Designing a minibinder against a Nocardia ester cyclase

The binder covers a stretch of sheet on an ester cyclase from Nocardia, along with the loops and helix residues beside it. This surface mixes aromatic and aliphatic side chains with polar and acidic groups. All structures and binding effects described here are computed, and none has been measured.

Target sequence: MAPNYQWKTFPARKDGNDMSEQNKATAKRIFDAWNARDFDVFDEVIAADAIDHDPQNPHAEVHGPAALRRQAEMYLAAFPDTRMLVNEQFAEGDFVLTRWTASGTNQGPLMGMPATGKPVVIAGMTVTRHQTDGKIGESWANWDTLGMLQQLGVIPAAQSTSA

Starting binder, 89 residues: GIKYTFISVEEEDAGDFKLFTYKFKFESLSDLLKFVIAFNKKAQKFNKENRKIFATLTVLFDLRRAGGLFNLTIPVLLRKRTKADDEAD

Here is the predicted structure of the unmutated complex.
Amino acid sequence: MAPNYQWKTFPARKDGNDMSEQNKATAKRIFDAWNARDFDVFDEVIAADAIDHDPQNPHAEVHGPAALRRQAEMYLAAFPDTRMLVNEQFAEGDFVLTRWTASGTNQGPLMGMPATGKPVVIAGMTVTRHQTDGKIGESWANWDTLGMLQQLGVIPAAQSTSA
Amino acid sequence: GIKYTFISVEEEDAGDFKLFTYKFKFESLSDLLKFVIAFNKKAQKFNKENRKIFATLTVLFDLRRAGGLFNLTIPVLLRKRTKADDEAD
């Protein structure tokens, strides 16, 4: 190869960082869809055979955008005023980590528990693996389910140990 | 493997539950990502194997960046074992 100058004129060799920003934007669209109540977006950004690894349901295996829509509808029935905030995102390779905050008021039943009328604010983190076409093929989500139950008054906040 | 630093674990009694609060530190996003993926797989397996005891493995990732490091706090809430749970083993 001639001097480094010619390598500098071949930027197409290093377009991986374009995918990182595109993957962040794609992952963010999930949360924007929540706020817009527009879940048809899930069909655009989630692969038909995508898998969600939900540690809270050992028998659950979320398959594609329909399963995510069903989950979103369940939580919106319990918290009709849900708002999602993307706090920050990090990307590495095909993965995006999105740190988010959700807020809402418990105005409907949740998993057999009657509505409490109480507000909640919880933090969460979602890792997504993006396919070469940009769609999400796998996801791993963890959120403050303990804090949610405590704020709802279902579990005591009794340990109120200060940090 | 996954490189991380175990910082602490604090155990609290909460009536019928035990709360374990784990803290970890990561110097790279790559190791953090690998850890989250592995942790979710282990948590899912644990919840599948312990469904009879209503044990709840509650995971909160409180990701904070301090000095270029990622700090992770994981509260794990477990229902205390009962006589029925012991008989299942």

At the start, the binder meets the target mainly through helix 1 and strand 3. Each variant makes one or more replacements in the running best binder and is compared with it.

Variant 1. Q: What does V59→N do in strand 3? A: It is predicted to boost binding and becomes the running best. Valine rests against the target's N142. Asparagine keeps that contact, reaches the target's Q56, and hydrogen-bonds to its N142 and the backbone of its A141, while pairing backbone to backbone with its W143. These bonds may explain the gain, although binder T58 loses touch with target T145.

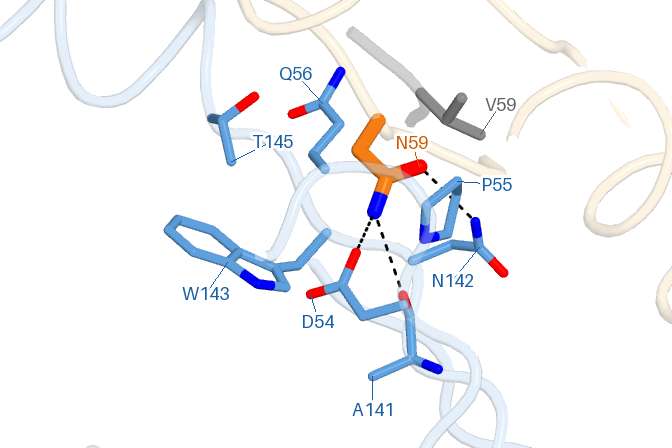
V59→N near target Q56, A141, N142 and W143, with the old side chain gray, the new one orange and target residues blue. The close-ups each come from a single predicted structure, whose polar contacts are dashed; some don't hold up in repeat predictions, and the text doesn't count them.

Variant 2. Q: How does F61→L, further along strand 3, fare? A: This replacement is predicted to diminish binding and is dropped. Phenylalanine lies against the target's M125 and N142, whereas leucine finds no lasting partner. Both are hydrophobic, so the ring's reach and flat shape probably matter.

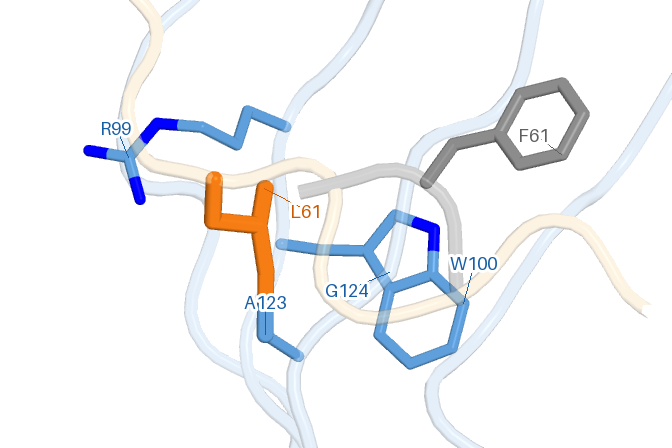
F61→L near target R99, W100, A123 and G124, with the old binder laid onto the new pose.

Variant 3. Q: What follows from L33→F in helix 1? A: Predicted binding diminishes sharply, so leucine stays. It fits against the target's F95, L97 and V127. Phenylalanine also reaches the target's E92 and V96, but the binder shifts, suggesting that the ring is too bulky for the original fit.

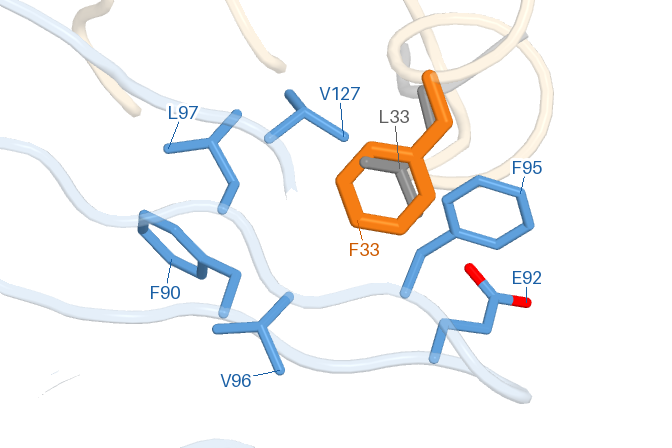
L33→F among target E92, F95, V96, L97 and V127.

Variant 4. Q: What is the effect of L63→I in strand 3? A: It is predicted to diminish binding greatly and is discarded. Leucine touches the target's L97 and M125, while isoleucine keeps only L97. The binder moves, and its L32 leaves target L97 as its F17 meets target I155. Branching next to the backbone may spoil the packing even at unchanged size.

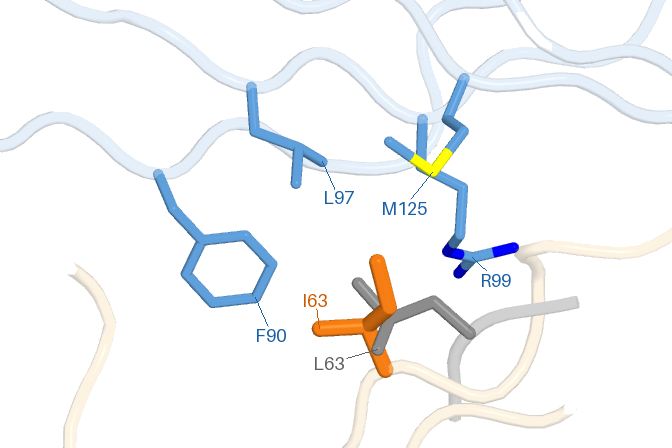
L63→I beside target F90, L97, R99 and M125.

Variant 5. Q: How does L60→F in strand 3 compare? A: The replacement is predicted to boost binding and joins N59 in the running best. Both side chains contact the target's A123, W143 and D144, but the pose adjusts and the backbone of binder N59 gains a hydrogen bond to target N142. The broader ring may cover this patch more fully and seat the strand better.

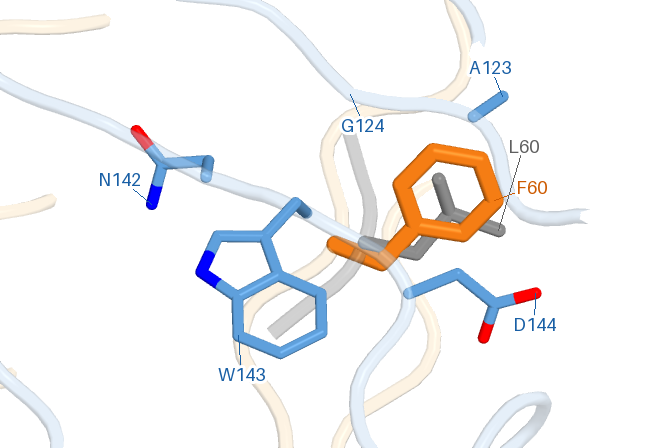
L60→F beside target A123, W143 and D144.

Variant 6. Q: What happens with K41→E in helix 1? A: Binding is predicted to diminish, and the running best stands. Neither residue holds a steady contact with the target. Binder T58 loses target L146, but the contacts do not explain why this charge reversal matters.

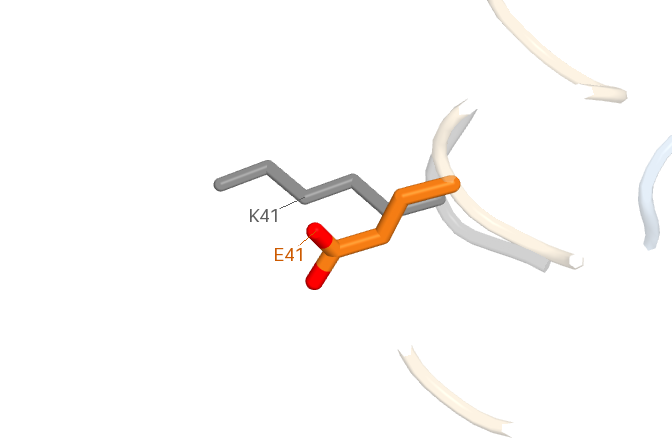
K41→E, with no target residue close enough to be drawn.

Variant 7. Q: What does E12→K in strand 1 do? A: Predicted binding is essentially unchanged, and the variant is not kept. Glutamate grazes the target's T161, while lysine lies against its S160 and T161. These sit near the end of the target chain, where extra contact may be worth little.

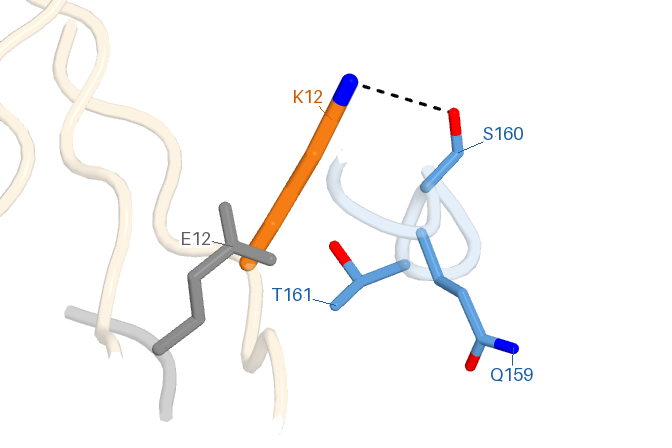
E12→K near target Q159, S160 and T161.

Variant 8. Q: How does L29→K/S30→K/I37→K/K48→D, all in helix 1, fare? A: The set is predicted to diminish binding severely and is dropped. Beforehand, binder L29 covers target F90, A91 and E92, the backbone of binder S30 bonds to that same E92, binder I37 meets target F95 and W140, and binder K48 touches target P58. Afterwards, the binder cannot be placed reliably. Charges at hydrophobic contacts are a plausible cause, though no replacement is isolated.

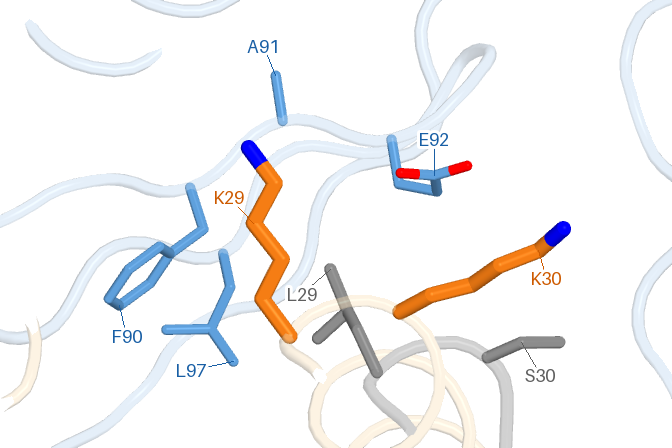
L29→K/S30→K near target F90, A91, E92 and L97.

Variant 9. Q: What comes of E12→L/L33→V/F61→I/F70→H, spread over helix 1 and strands 1, 3 and 4? A: Binding is predicted to diminish greatly, so none is retained. The binder's position becomes uncertain, leaving the new contacts unknown. The set shrinks its L33 and F61 and puts a more polar ring where its F70 meets target F90. Lost hydrophobic packing is a likely cause, but the blame cannot be apportioned.

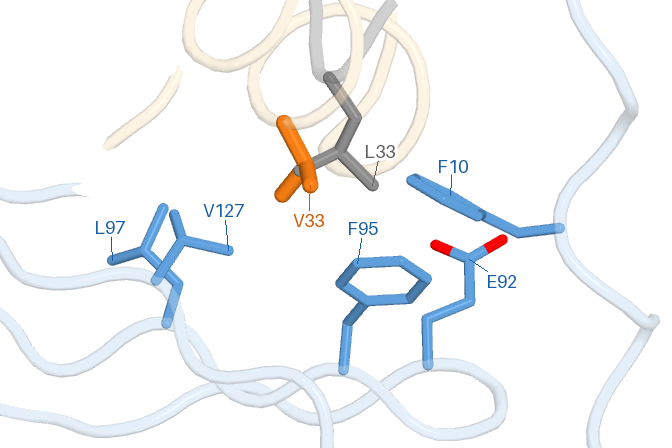
L33→V near target F95, L97 and V127.

Variant 10. Q: What is the result of I37→V in helix 1? A: It is predicted to leave binding about level, and isoleucine stays. Valine keeps contact with the target's W140 and trades its F95 for its W7. Exchanging one aromatic neighbour for another may offset the smaller side chain.

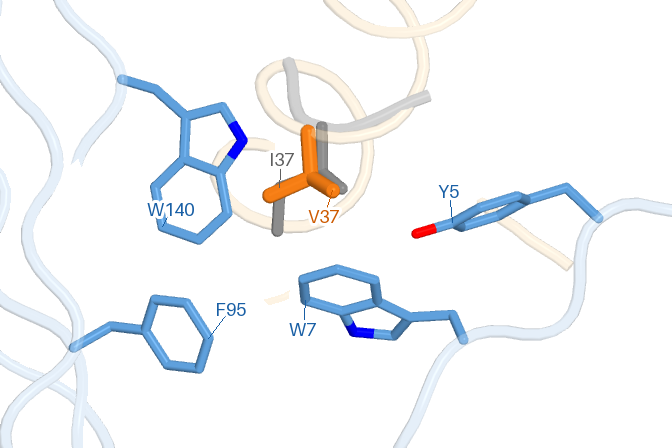
I37→V among target Y5, W7, F95 and W140.

Variant 11. Q: How does L19→F/V36→H/F60→K/L77→K, in helix 1 and strands 2 to 4, compare? A: Predicted binding diminishes steeply, and the set is discarded. Binder H36 keeps valine's contact with target M125, adds target V127 and W140, and hydrogen-bonds to target N142. Binder F19 reaches target A158, and binder K77 rests on target L146. However, binder K60 loses the ring's contacts with target A123 and W143, the pose changes, and strand 3 loses backbone bonds to target N142 and T145. Together, these losses seem to outweigh the additions.

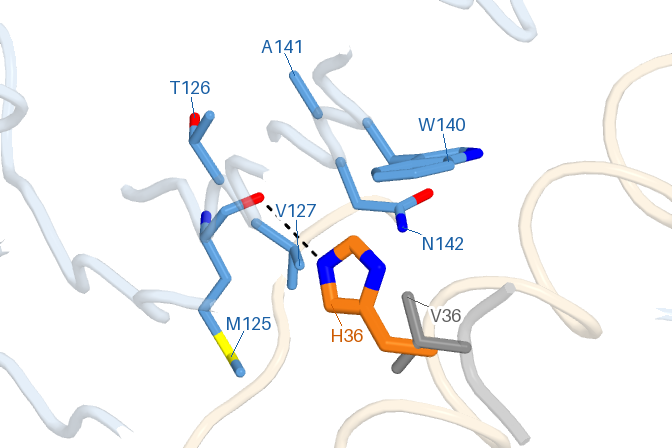
V36→H beside target M125, V127, W140 and N142.

Variant 12. Q: What does S30→H/N47→E/T58→Y/F60→N do in helix 1 and strand 3? A: It is predicted to diminish binding and is not kept. Binder H30 retains the backbone bond to target E92, and binder Y58 adds target L149. Binder E47, though, loses asparagine's bond to the backbone of target P55, while binder N60 bonds to target D144 but gives up target A123. Either loss could contribute.

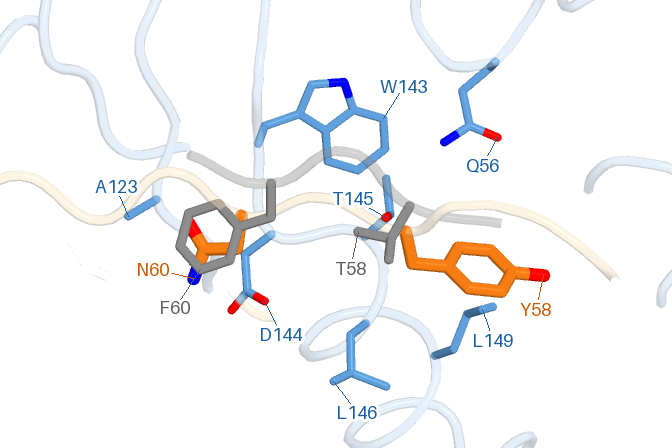
T58→Y/F60→N near target A123, W143, D144, L146 and L149.

Variant 13. Q: What follows from F61→S in strand 3? A: Serine is predicted to diminish binding sharply, so phenylalanine remains. Its contacts with target M125 and N142 vanish, the binder shifts, and the strand loses backbone bonds to target N142 and T145. Serine fares worse than leucine here, consistent with a need for a large hydrophobic side chain.

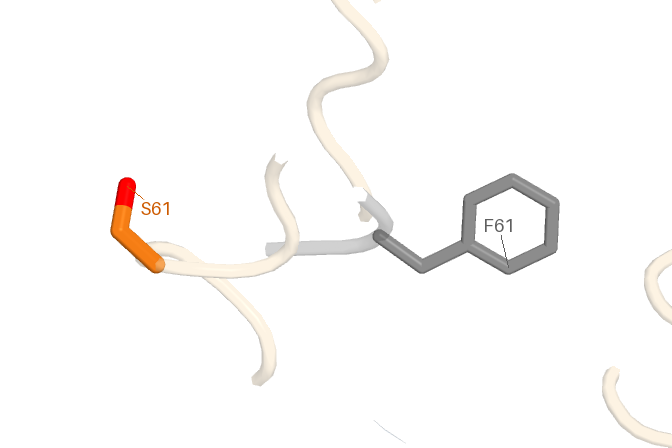
F61→S, with the old binder laid onto the new pose and no target residue close enough to be drawn.

Variant 14. Q: How does L33→K/I37→V/R51→Q/L63→I, in helix 1 and strand 3, fare? A: The combination is predicted to diminish binding greatly and is dropped. No dependable pose emerges, so the fate of binder R51's hydrogen bond to target H59 is unknown. L63→I is costly alone in variant 4, and a lysine facing the target's hydrophobic F95, L97 and V127 probably adds to the harm.

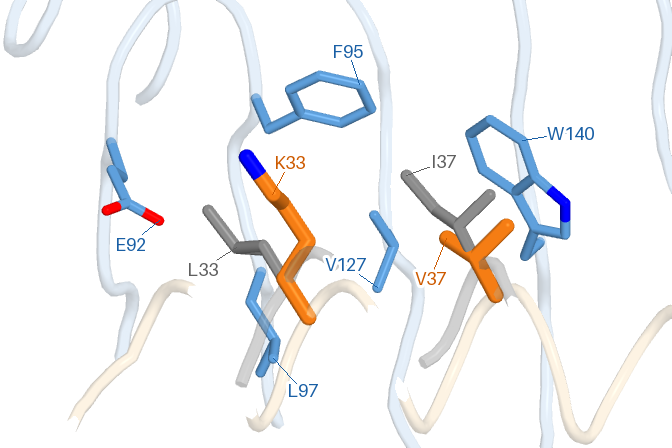
L33→K/I37→V near target F95, L97, V127 and W140.

Variant 15. Q: What happens with R65→E in strand 3? A: Predicted binding diminishes, leaving the running best in place. Both side chains touch the target's F90, but glutamate brings a negative charge close to the target's E88, and binder L63 loses target M125. Repulsion between the acids is a reasonable explanation.

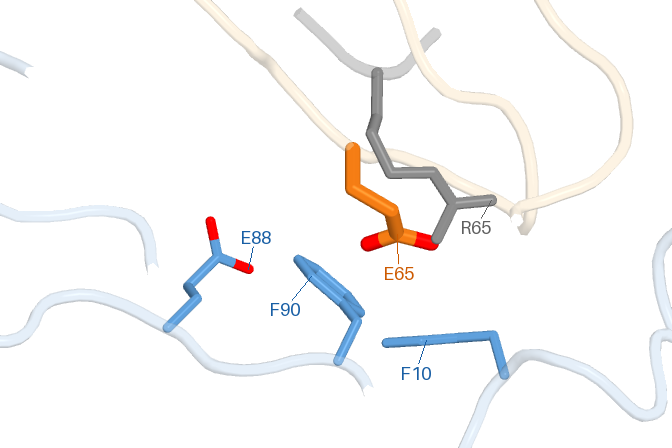
R65→E near target F10, E88 and F90.

Variant 16. Q: What is the effect of L33→M in helix 1? A: Methionine is predicted to diminish binding and is not adopted. It keeps the target's F95 and L97 but touches its V96 in place of its V127. Taken with the phenylalanine result, this suggests that the site prefers leucine's particular shape.

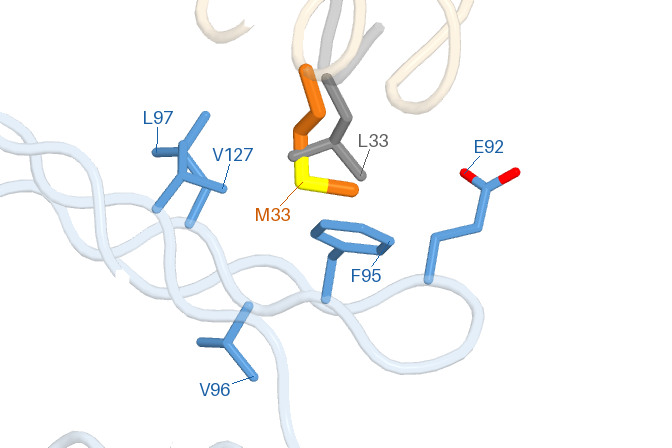
L33→M among target F95, V96, L97 and V127.

Variant 17. Q: What does F60→I do in strand 3? A: Binding is predicted to diminish greatly, and the ring is retained. Isoleucine loses hold of the target's A123, W143 and D144. The binder moves, and its L57 loses a backbone bond to target T145. Since leucine does reach this patch, isoleucine's branching near the backbone may be the difficulty.

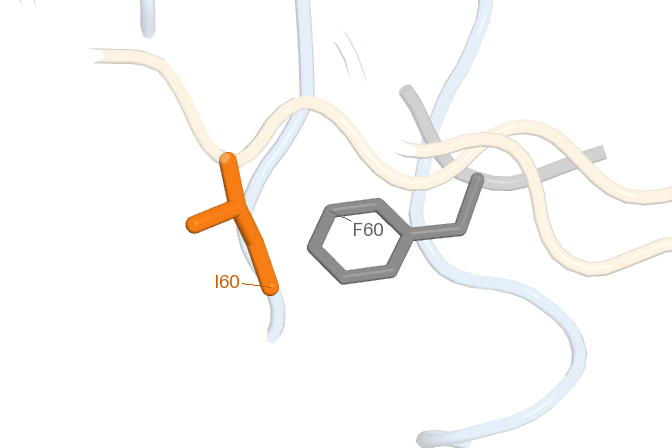
F60→I, with the old binder laid onto the new pose and no target residue near enough to be drawn.

Variant 18. Q: How does K41→E/T56→S/N59→V/R65→H, in helix 1 and strand 3, compare? A: The set is predicted to boost binding and becomes the running best. Binder E41 still has no steady partner, and binder S56 only brushes target Q56. Binder V59 keeps target P55 and the backbone bond to target N142, while binder H65 stays on target F90. Elsewhere, the binder's F17, L19 and T58 gain target I155, L146 and T145 respectively, although T58 leaves L146 and binder L57 loses its bond to T145. No single replacement earns the credit. K41→E alone is unfavorable and N59→V undoes an earlier gain, so their effects may depend on context or be outweighed.

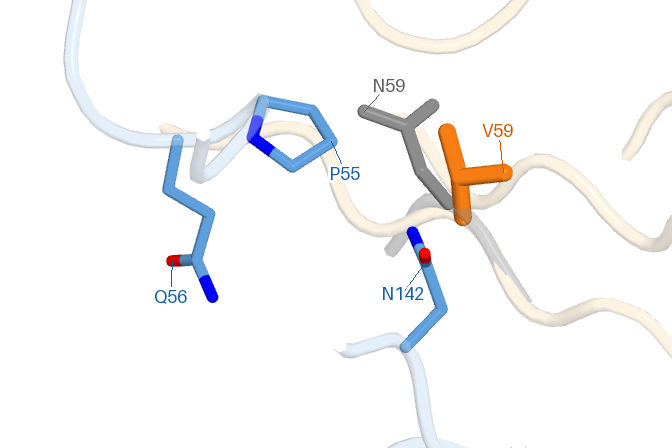
N59→V beside target P55, Q56 and N142.

Variant 18 is the best design overall. It differs from the start by K41→E/T56→S/L60→F/R65→H and is predicted to bind far better.

Final sequence: GIKYTFISVEEEDAGDFKLFTYKFKFESLSDLLKFVIAFNEKAQKFNKENRKIFASLTVFFDLRHAGGLFNLTIPVLLRKRTKADDEAD

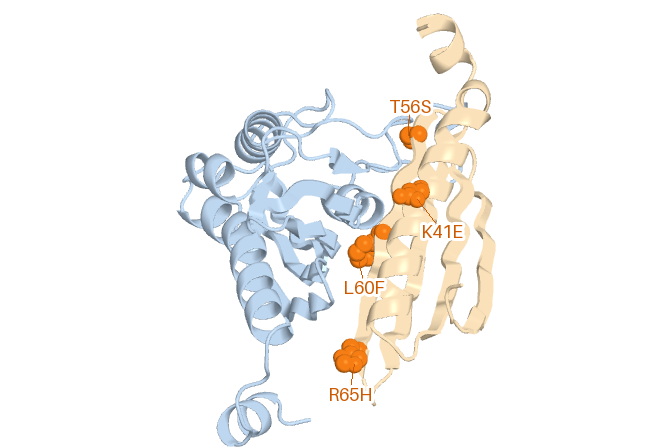
The whole final complex, with the target pale blue, the binder pale orange and side chains that differ from the start as orange spheres.

The predictions favor a binder that lays closely fitted hydrophobic side chains over the target's sheet. On the binder, they favor leucine at 33 against target F95, L97 and V127, and leucine at 63 against target L97 and M125. They favor phenylalanine at binder position 60 over target A123, G124, W143 and D144, and again at 61 against target M125 and N142. Binder position 37 accepts isoleucine or valine beside target W140.

Modelled hydrogen bonds surround this core. The binder's backbone at 30 and 59 bonds to target E92 and N142 respectively, with either asparagine or valine serving at 59. The binder's N40 also bonds to target N142, and its Q44 and N47 bond to the backbone of the target loop from D54 to H59, although none of these amides is tested alone.

The predictions disfavor isoleucine at binder positions 60 and 63, smaller side chains at 61, phenylalanine or methionine at 33, and an acid at 65 near target E88. Charges on the hydrophobic face also look unfavorable, though that evidence comes only from combined replacements.